# Fitting an antibody to a lysine-rich patch on an HNH domain protein

A lysine poses a double problem for a binder, because its positive charge sits at the end of a greasy, flexible stalk. The site considered here, on a bacterial HNH domain-containing protein, mixes lysines with polar amides and exposed hydrophobic side chains, so an antibody must cover the nonpolar surface while repaying the polar groups for the water they lose. Nothing here has been tested at the bench: the structures and the effects on binding are all computed.

Target sequence: MANRWGIPKEVEELVKARDLNCVYCGVSFEKSNGLTKTNPSWEHIINDIRINGPENIALCCRSCNASKGAKKLEIWLESNFCQKKGIGNSTLAPVVLDYLKGK

Starting antibody Fv: VH: EVQLVQSGAEVKKPGSSVKVSCKASGYTFTKSFMHWVRQAPGQGLEWIGEIDPKSGSTKYNQKFKDRATLTVDKSTSTAYMELSSLRSEDTAVYYCAREEFLLNLWITAVWGQGTLVTVSS VL: DIQMTQSPSSVSASVGDRVTITCKASQSVYDDLAWYQQKPGKSPKLLIYKAGNLHSGVPSRFSDSGSGTDFTLTISSLQPEDFATYFCQQLLLYPYTFGGGTKVEIK

Co-folded model of the target and the binder:
């Protein structure tokens, strides 16, 4: 029922259908003959592998994933990377905005 | 080759203003933020702020927010730092520095030669 | 603001010595840290960034370690050109604060 990252199959399918762009920077995951550099990565919005519901599981690009790492989302959004990339309310997917509202 | 060439040393009286220039060459001026950092004699480095040369958008260290103004002239590839209401403790070498993107972090890798600003009566 | 505290403020050393400099952040900066070298009358020069990444042209005798709040810079065998002041800088959050510096002097 779960993939190799421990994500339940029903959550995996929901998130793949929901997150067609990086939830942080908004870049599209659209394939282009194997030349894409924006492959999706599984993301825990709260960096805790035990929280695997669709409110905490998302897809983000490899750059955002690598930059965020283990950082708390609220800190990372103010970081050097996010400020220079313009990551904020205009680029964040609804699932991320919902987390920030309810934290 | 990337170069940042700053204006010459200045001597100023308390209460006046100084405007330091930083002319960039060897790269596309609008693609990298410009930082300003100062160093009082025998002291450490102090980050003043940064400017996006493309948009003119700025971020300041709160310590300098009311006195420092960062601007650019895109046509001459020149960044400026103006500091007003000068005091003796503003005596320092003022550096411009161009950031580079290295391992998902913007880091001040290329520095100007520095401009000594001396504030005295 | 994130405070960066360096120690020692100075160290007297001889050519060939191993020198260790520490930098402590007032809160976690994860690995968003850079080290700079500054010789008298010169501008700072980037040495190492993001824990363990030597900038172009920096000799392999320079290394660093740490993450979070505690970082070290090590010069494994001090050379004459290494007598300088060394600074850390956190690059996580504005303002991008520097440590107070460590002056490495000839014994």
């Amino acid at each position: 029922m779960a993939n190799r990252w421990g994500i339940p199959k029903e959550v995996e399918e929901l998130v793949k259908a929901r997150d067609l762009n990086c939830v942080y920077c908004g870049v599209s995951f659209e394939k282009s003959n194997g030349l894409t550099k924006t492959n999706p990565s599984w993301e825990h919005i709260i960096n805790d592998i035990r929280i695997n519901g669709p409110e905490n599981i998302a897809l983000c690009c490899r750059s955002c994933n690598a930059s965020k790492g283990a950082k708390k989302l609220e800190i990372w959004l103010e970081s050097n990377f996010c400020q220079k990339k313009g990551i904020g309310n205009s680029t964040l997917a609804p699932v991320v905005l919902d987390y920030l509202k309810g934290k | 080759e990337v170069q940042l060439v700053q204006s010459g040393a200045e001597v100023k009286k308390p209460g006046s203003s100084v405007k330091v220039s930083c002319k960039a060459s060897g790269y596309t001026f609008t693609k990298s933020f410009m930082h300003w950092v100062r160093q009082a004699p025998g002291q450490g480095l102090e980050w003043i702020g940064e400017i996006d040369p493309k948009s003119g958008s700025t971020k300041y260290n709160q310590k300098f927010k009311d006195r420092a103004t960062l601007t650019v002239d895109k046509s001459t590839s020149t960044a400026y730092m103006e500091l007003s209401s000068l005091r003796s403790e503003d005596t320092a070498v003022y550096y411009c520095a161009r950031e580079e993107f290295l391992l998902n972090l913007w880091i001040t890798a290329v520095w100007g030669q520095g401009t000594l600003v001396t504030v005295s009566s | 603001d994130i405070q960066m505290t360096q120690s020692p403020s100075s160290v007297s050393a001889s050519v060939g010595d191993r020198v260790t400099i520490t930098c402590k952040a007032s809160q976690s900066v994860y690995d968003d840290l850079a080290w700079y070298q500054q010789k008298p009358g010169k501008s700072p020069k980037l040495l190492i960034y993001k824990a363990g990444n030597l900038h172009s042209g920096v000799p392999s005798r320079f290394s660093d370690s740490g993450s979070g709040t505690d970082f070290t810079l090590t010069i494994s065998s001090l050379q004459p050109e290494d007598f300088a002041t060394y600074f850390c800088q956190q690059l996580l959050l504005y303002p991008y604060t520097f440590g107070g510096g460590t002056k490495v002097e000839i014994k």

Numbering is sequential along each chain, and antibody residues are marked heavy or light. Each mutant is made from the best design so far, called the template, and compared with it.

## The light chain at target Asn80 and Lys71

The first mutant pairs light L91Y with light Y96H in CDR-L3, and is predicted to weaken binding greatly. In the template, light Tyr96 rests against target Asn80, which light Leu91 only grazes. The mutant has no reliable pose, so crowding by the new tyrosine and loss of the old one's packing are both just possibilities.

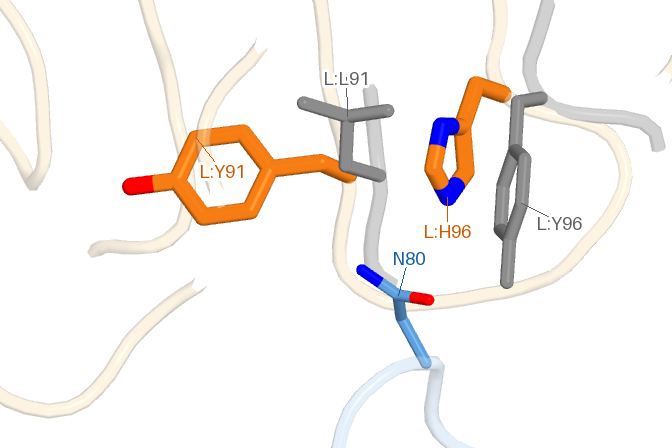
Light Y96H and L91Y beside target Asn80, with old side chains in gray, new ones in orange and target residues in blue. These views use one predicted model apiece and draw its polar contacts as dashes; some don't hold up in repeat predictions, and the text doesn't count them.

Light Y30N, in CDR-L1, is predicted to weaken binding sharply. Light Tyr30 lies against target Lys71, and the asparagine version cannot be placed with confidence. A broad ring probably covers the lysine's stalk in a way that a short amide cannot.

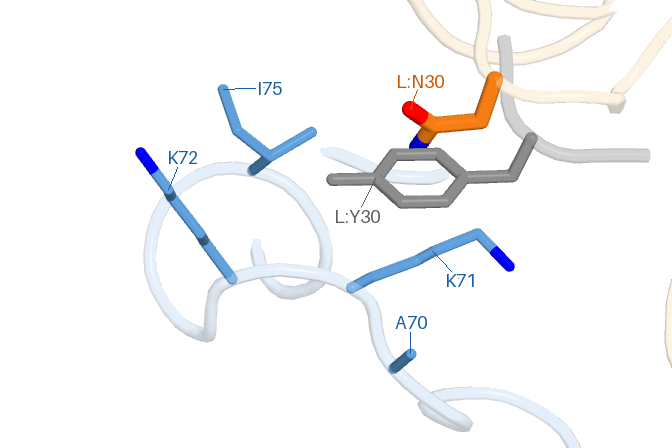
Light Y30N with target Ala70, Lys71, Lys72 and Ile75.

With light D32R and light Y96S together, predicted binding is far weaker. Light Asp32 forms a salt bridge with target Lys71, so arginine would bring like charges together, while serine removes the ring next to target Asn80. Either could be responsible, and no dependable structure settles it.

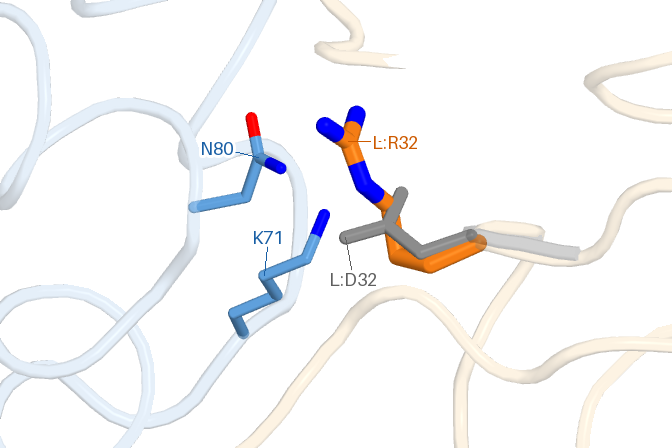
Light D32R laid onto the template's pose, with target Lys71 and Asn80.

## The CDR3 loops around target Phe81 and Lys84

Combining heavy N104E, heavy W106G and light L93M is predicted to weaken binding severely. In the template, heavy Asn104 touches target Ser67 and Phe81, and light Leu93 meets target Ile75 and Glu78. Heavy Trp106 leans on target Asn80 and Lys84, and its backbone hydrogen-bonds to that asparagine. Glycine plausibly leaves a hollow and loosens CDR-H3, but the pose is uncertain and the substitutions cannot be judged separately.

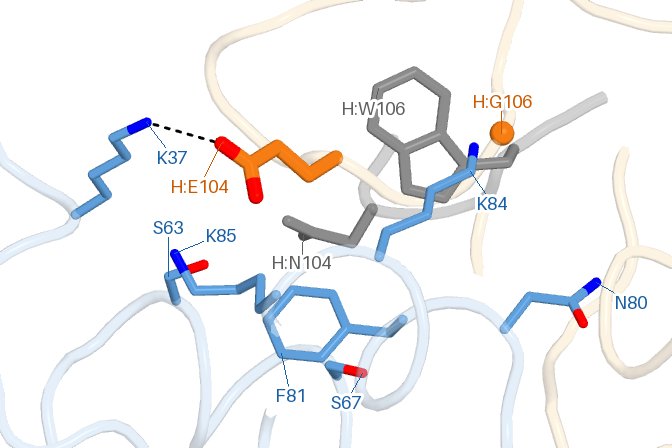
Heavy N104E and W106G with target Ser63, Ser67, Asn80, Phe81 and Lys84.

Heavy E99W, light L92K and light Y96K jointly bring a large drop in predicted binding. They remove the salt bridge from heavy Glu99 to target Lys84, the packing of light Leu92 against target Lys71 and Ile75, and the ring beside target Asn80. No convincing pose emerges, though adding lysines opposite a lysine-rich surface is a likely liability.

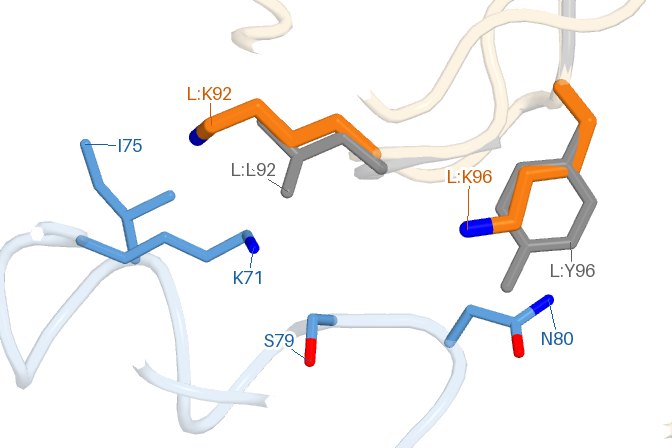
Light L92K and Y96K laid onto the template's pose, with target Lys71, Ile75, Ser79 and Asn80.

On its own, heavy E99R is predicted to weaken binding. A positive side chain replaces the carboxylate that pairs with target Lys84. The new contacts are unresolved, but the simplest reading is that this lysine prefers an acidic neighbor.

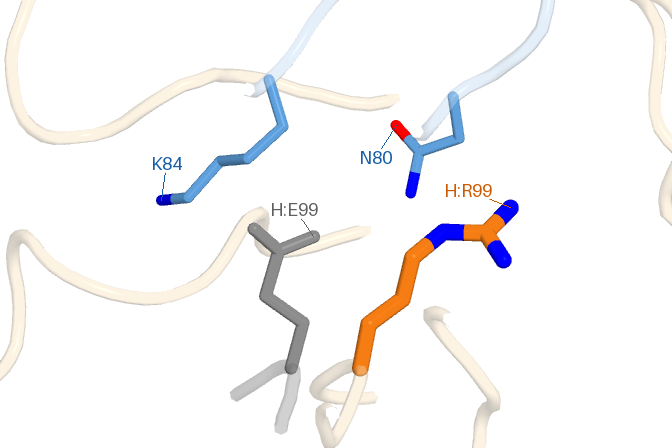
Heavy E99R with target Asn80 and Lys84.

Heavy W106F is predicted to strengthen binding, and this mutant becomes the template. Heavy Phe106 gives up the tryptophan's contacts with target Asn80, stays against target Lys84 and now reaches target Phe81. Elsewhere, heavy Lys59 in CDR-H2 gains a hydrogen bond to target Gln83. The smaller ring may let the surfaces settle together while still covering the lysine's stalk.

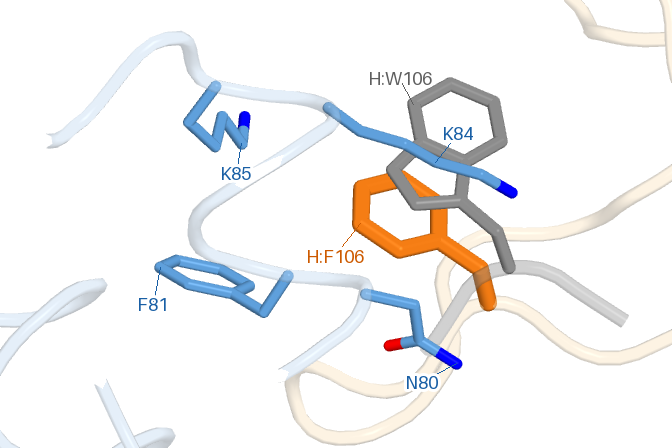
Heavy W106F with target Asn80, Phe81, Lys84 and Lys85.

When heavy H35W accompanies heavy F101K, binding is predicted to weaken greatly. Heavy His35 in CDR-H1 only brushes target Lys84, whereas heavy Phe101 in CDR-H3 sits against target Phe81. Without a trustworthy pose, one can only suspect that tryptophan is too bulky or that lysine is a poor partner for the target's ring.

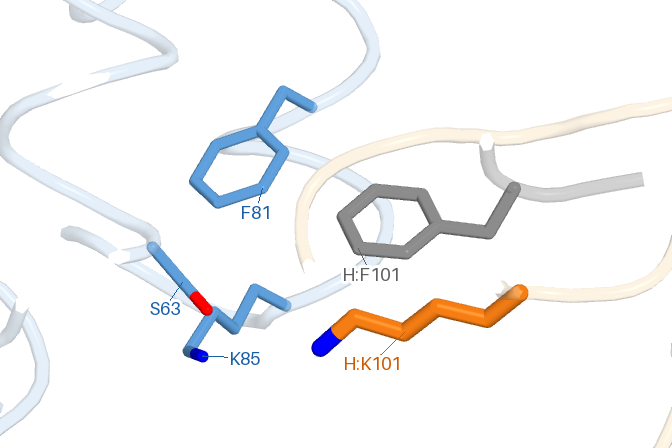
Heavy F101K with target Ser63, Phe81 and Lys85.

## Heavy position 106 and the neighbors of target Lys71

Heavy F106W with light D32N leaves predicted binding much weaker. The first substitution undoes the phenylalanine's fit against target Phe81 and Lys84, and the second neutralizes the salt-bridge partner of target Lys71. The pose is unclear, but the loss exceeds the earlier gain from phenylalanine, which suggests that the charge on light Asp32 matters too.

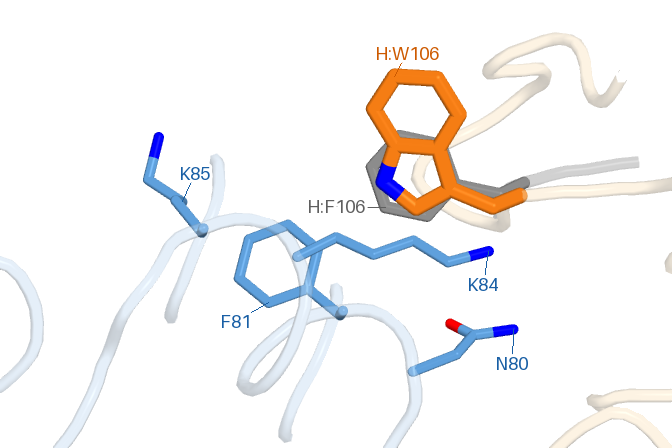
Heavy F106W with target Asn80, Phe81, Lys84 and Lys85.

Light L92K alone is predicted to weaken binding drastically. Light Leu92 nestles against target Lys71 and Ile75 while its backbone hydrogen-bonds to the backbone of target Asn80. Lysine could in principle keep that bond, so charge repulsion or poorer packing is the likelier cause, although the mutant cannot be positioned reliably.

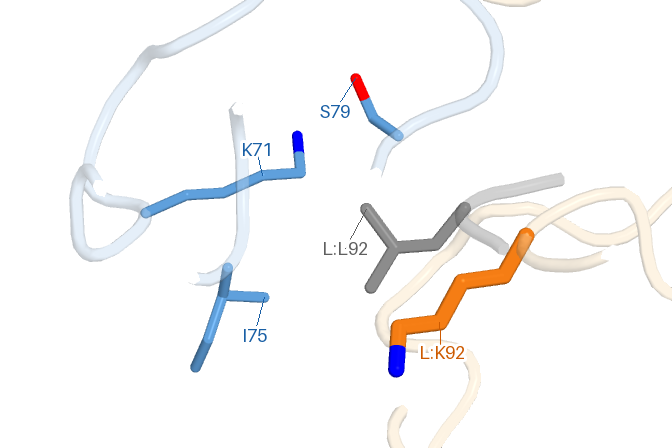
Light L92K with target Lys71, Ile75 and Ser79.

For heavy F106W plus light L92Q, the prediction is again far weaker binding. Tryptophan replaces the ring that meets target Phe81 and Lys84, and a polar amide replaces the leucine beside target Lys71 and Ile75. This hints that even an uncharged polar residue suits light position 92 poorly, though the paired substitution and an uncertain pose limit the inference.

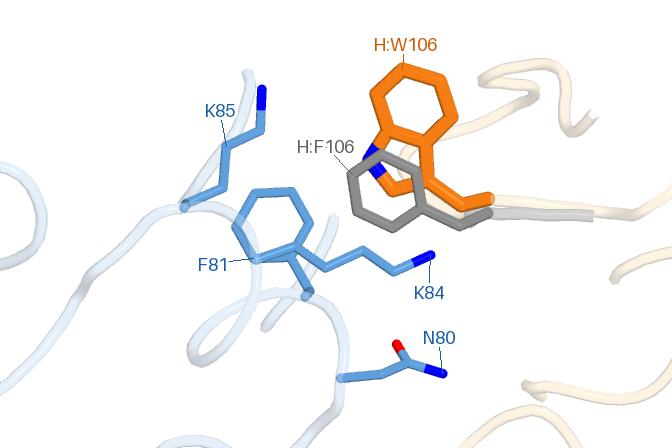
Heavy F106W laid onto the template's pose, with target Asn80, Phe81, Lys84 and Lys85.

## Polar contacts from target Ser63 to Lys84

Together, heavy F33D, heavy K59L and light Y96R are predicted to strengthen binding, and all three pass into the template. In CDR-H1, heavy Phe33 simply rests on target Lys84, whereas heavy Asp33 forms a salt bridge with it. Heavy Leu59 loses the hydrogen bond to target Gln83, and light Arg96 only skims target Asn80, where the tyrosine both packs and hydrogen-bonds.

Nearby, light Tyr94 gains a backbone hydrogen bond to target Asn80, and heavy Glu99 loses its packing against target Lys84. The new charge pair may outweigh the lost contacts, but no mutant isolates it.

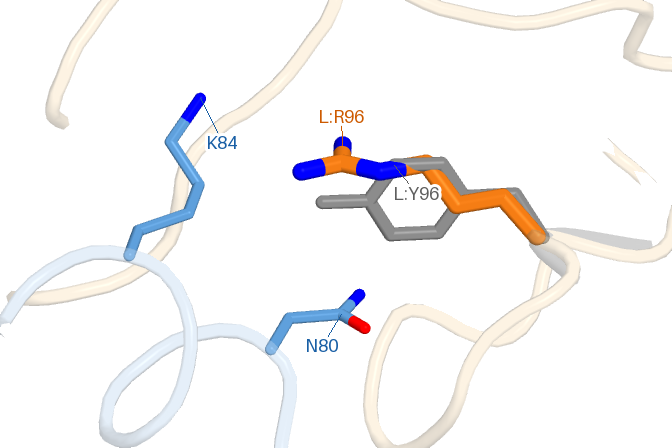
Light Y96R with target Asn80 and Lys84.

Heavy L59K with heavy N104E yields stronger predicted binding, and both are carried forward. The restored heavy Lys59 regains its hydrogen bond to target Gln83. Heavy Glu104 keeps the asparagine's hydrogen bond to target Ser63 and its packing against target Ser67 and Phe81, while also fitting closely against target Ser63 and Ala66.

Around target Asn80, hydrogen bonds from light Arg96 and the light Leu92 backbone replace those from the backbones of light Leu91 and Tyr94. The gain could come from the restored lysine, from glutamate's longer reach or from this rearrangement.

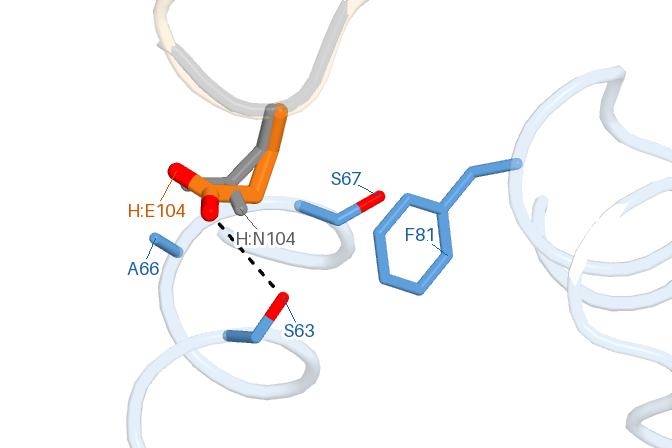
Heavy N104E with target Ser63, Ala66, Ser67 and Phe81.

## CDR-L3 around target Asn80

Pairing light L92Q with light Y94H is predicted to weaken binding steeply. In the template, light Leu92 contacts target Lys71 and holds target Asn80 through its backbone, while light Tyr94 covers target Asn80 and Gln83. The mutant gives no credible pose. Both replacements offer less nonpolar surface, and the result agrees with the other mutants that lose this leucine.

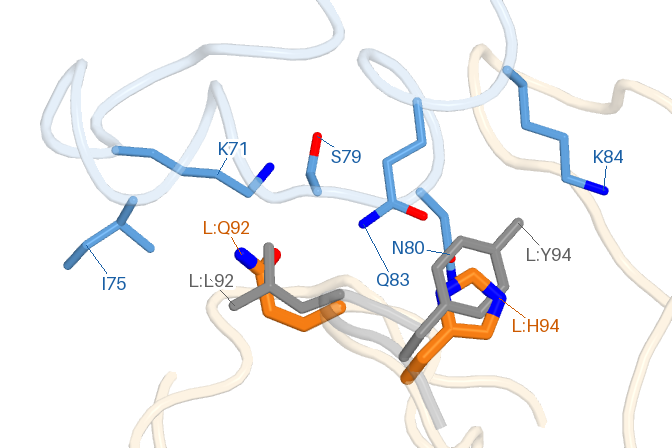
Light L92Q and Y94H with target Lys71, Ile75, Asn80 and Gln83.

Light R96T leaves predicted binding essentially unchanged, so the template keeps arginine. Threonine loses the hydrogen bond to target Asn80 and finds no lasting contact, while a backbone hydrogen bond to that asparagine shifts from light Leu92 to light Tyr94. The arginine's contact therefore seems dispensable, and the earlier losses involving light position 96 may owe more to the accompanying substitutions.

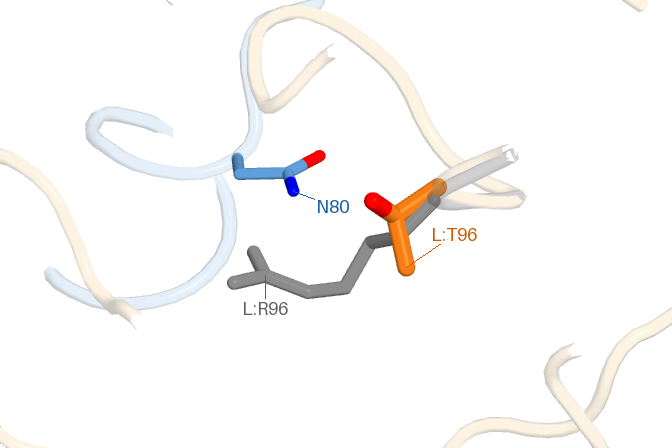
Light R96T with target Asn80.

## The whole interface

The best design of the series carries heavy F33D, N104E and W106F with light Y96R. It has a confidently modelled interface and is predicted to bind far more strongly than the start.

Final antibody Fv: VH: EVQLVQSGAEVKKPGSSVKVSCKASGYTFTKSDMHWVRQAPGQGLEWIGEIDPKSGSTKYNQKFKDRATLTVDKSTSTAYMELSSLRSEDTAVYYCAREEFLLELFITAVWGQGTLVTVSS VL: DIQMTQSPSSVSASVGDRVTITCKASQSVYDDLAWYQQKPGKSPKLLIYKAGNLHSGVPSRFSDSGSGTDFTLTISSLQPEDFATYFCQQLLLYPRTFGGGTKVEIK

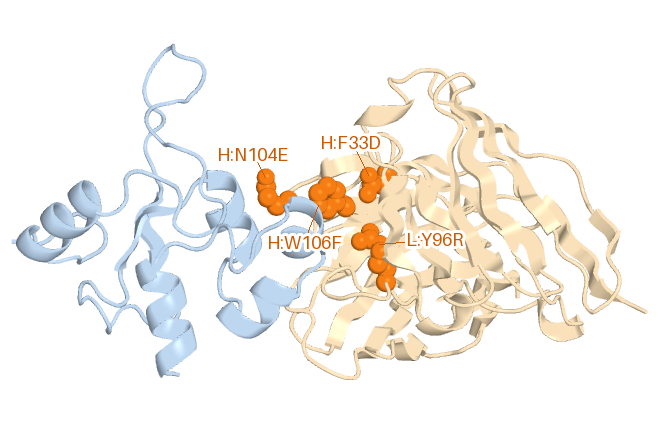
The whole final complex, with the target in pale blue, the antibody in pale orange and the side chains that differ from the start as orange spheres.

The predictions favor giving target Lys84 and Lys71 both acidic partners and nonpolar cover. Target Lys84 pairs with heavy Asp33, Glu50 and Glu99 and lies against heavy position 106, where phenylalanine is preferred to tryptophan. Target Lys71 pairs with light Asp32 and is flanked by aromatic light Tyr30 and aliphatic light Leu92, whose backbone also holds target Asn80.

With less direct support, the favored design keeps rings at heavy position 101 for target Phe81 and at light position 94 for target Asn80 and Gln83. It also uses heavy Lys59 and Glu104 as hydrogen-bond partners for target Gln83 and Ser63. Light position 96 accepts either arginine or threonine. The predictions argue against positive charge at heavy position 99 or light position 92, against trading light Tyr30 for a small amide and, more tentatively, against removing the acid at light position 32 or the hydrophobic side chains at heavy positions 101 and 106.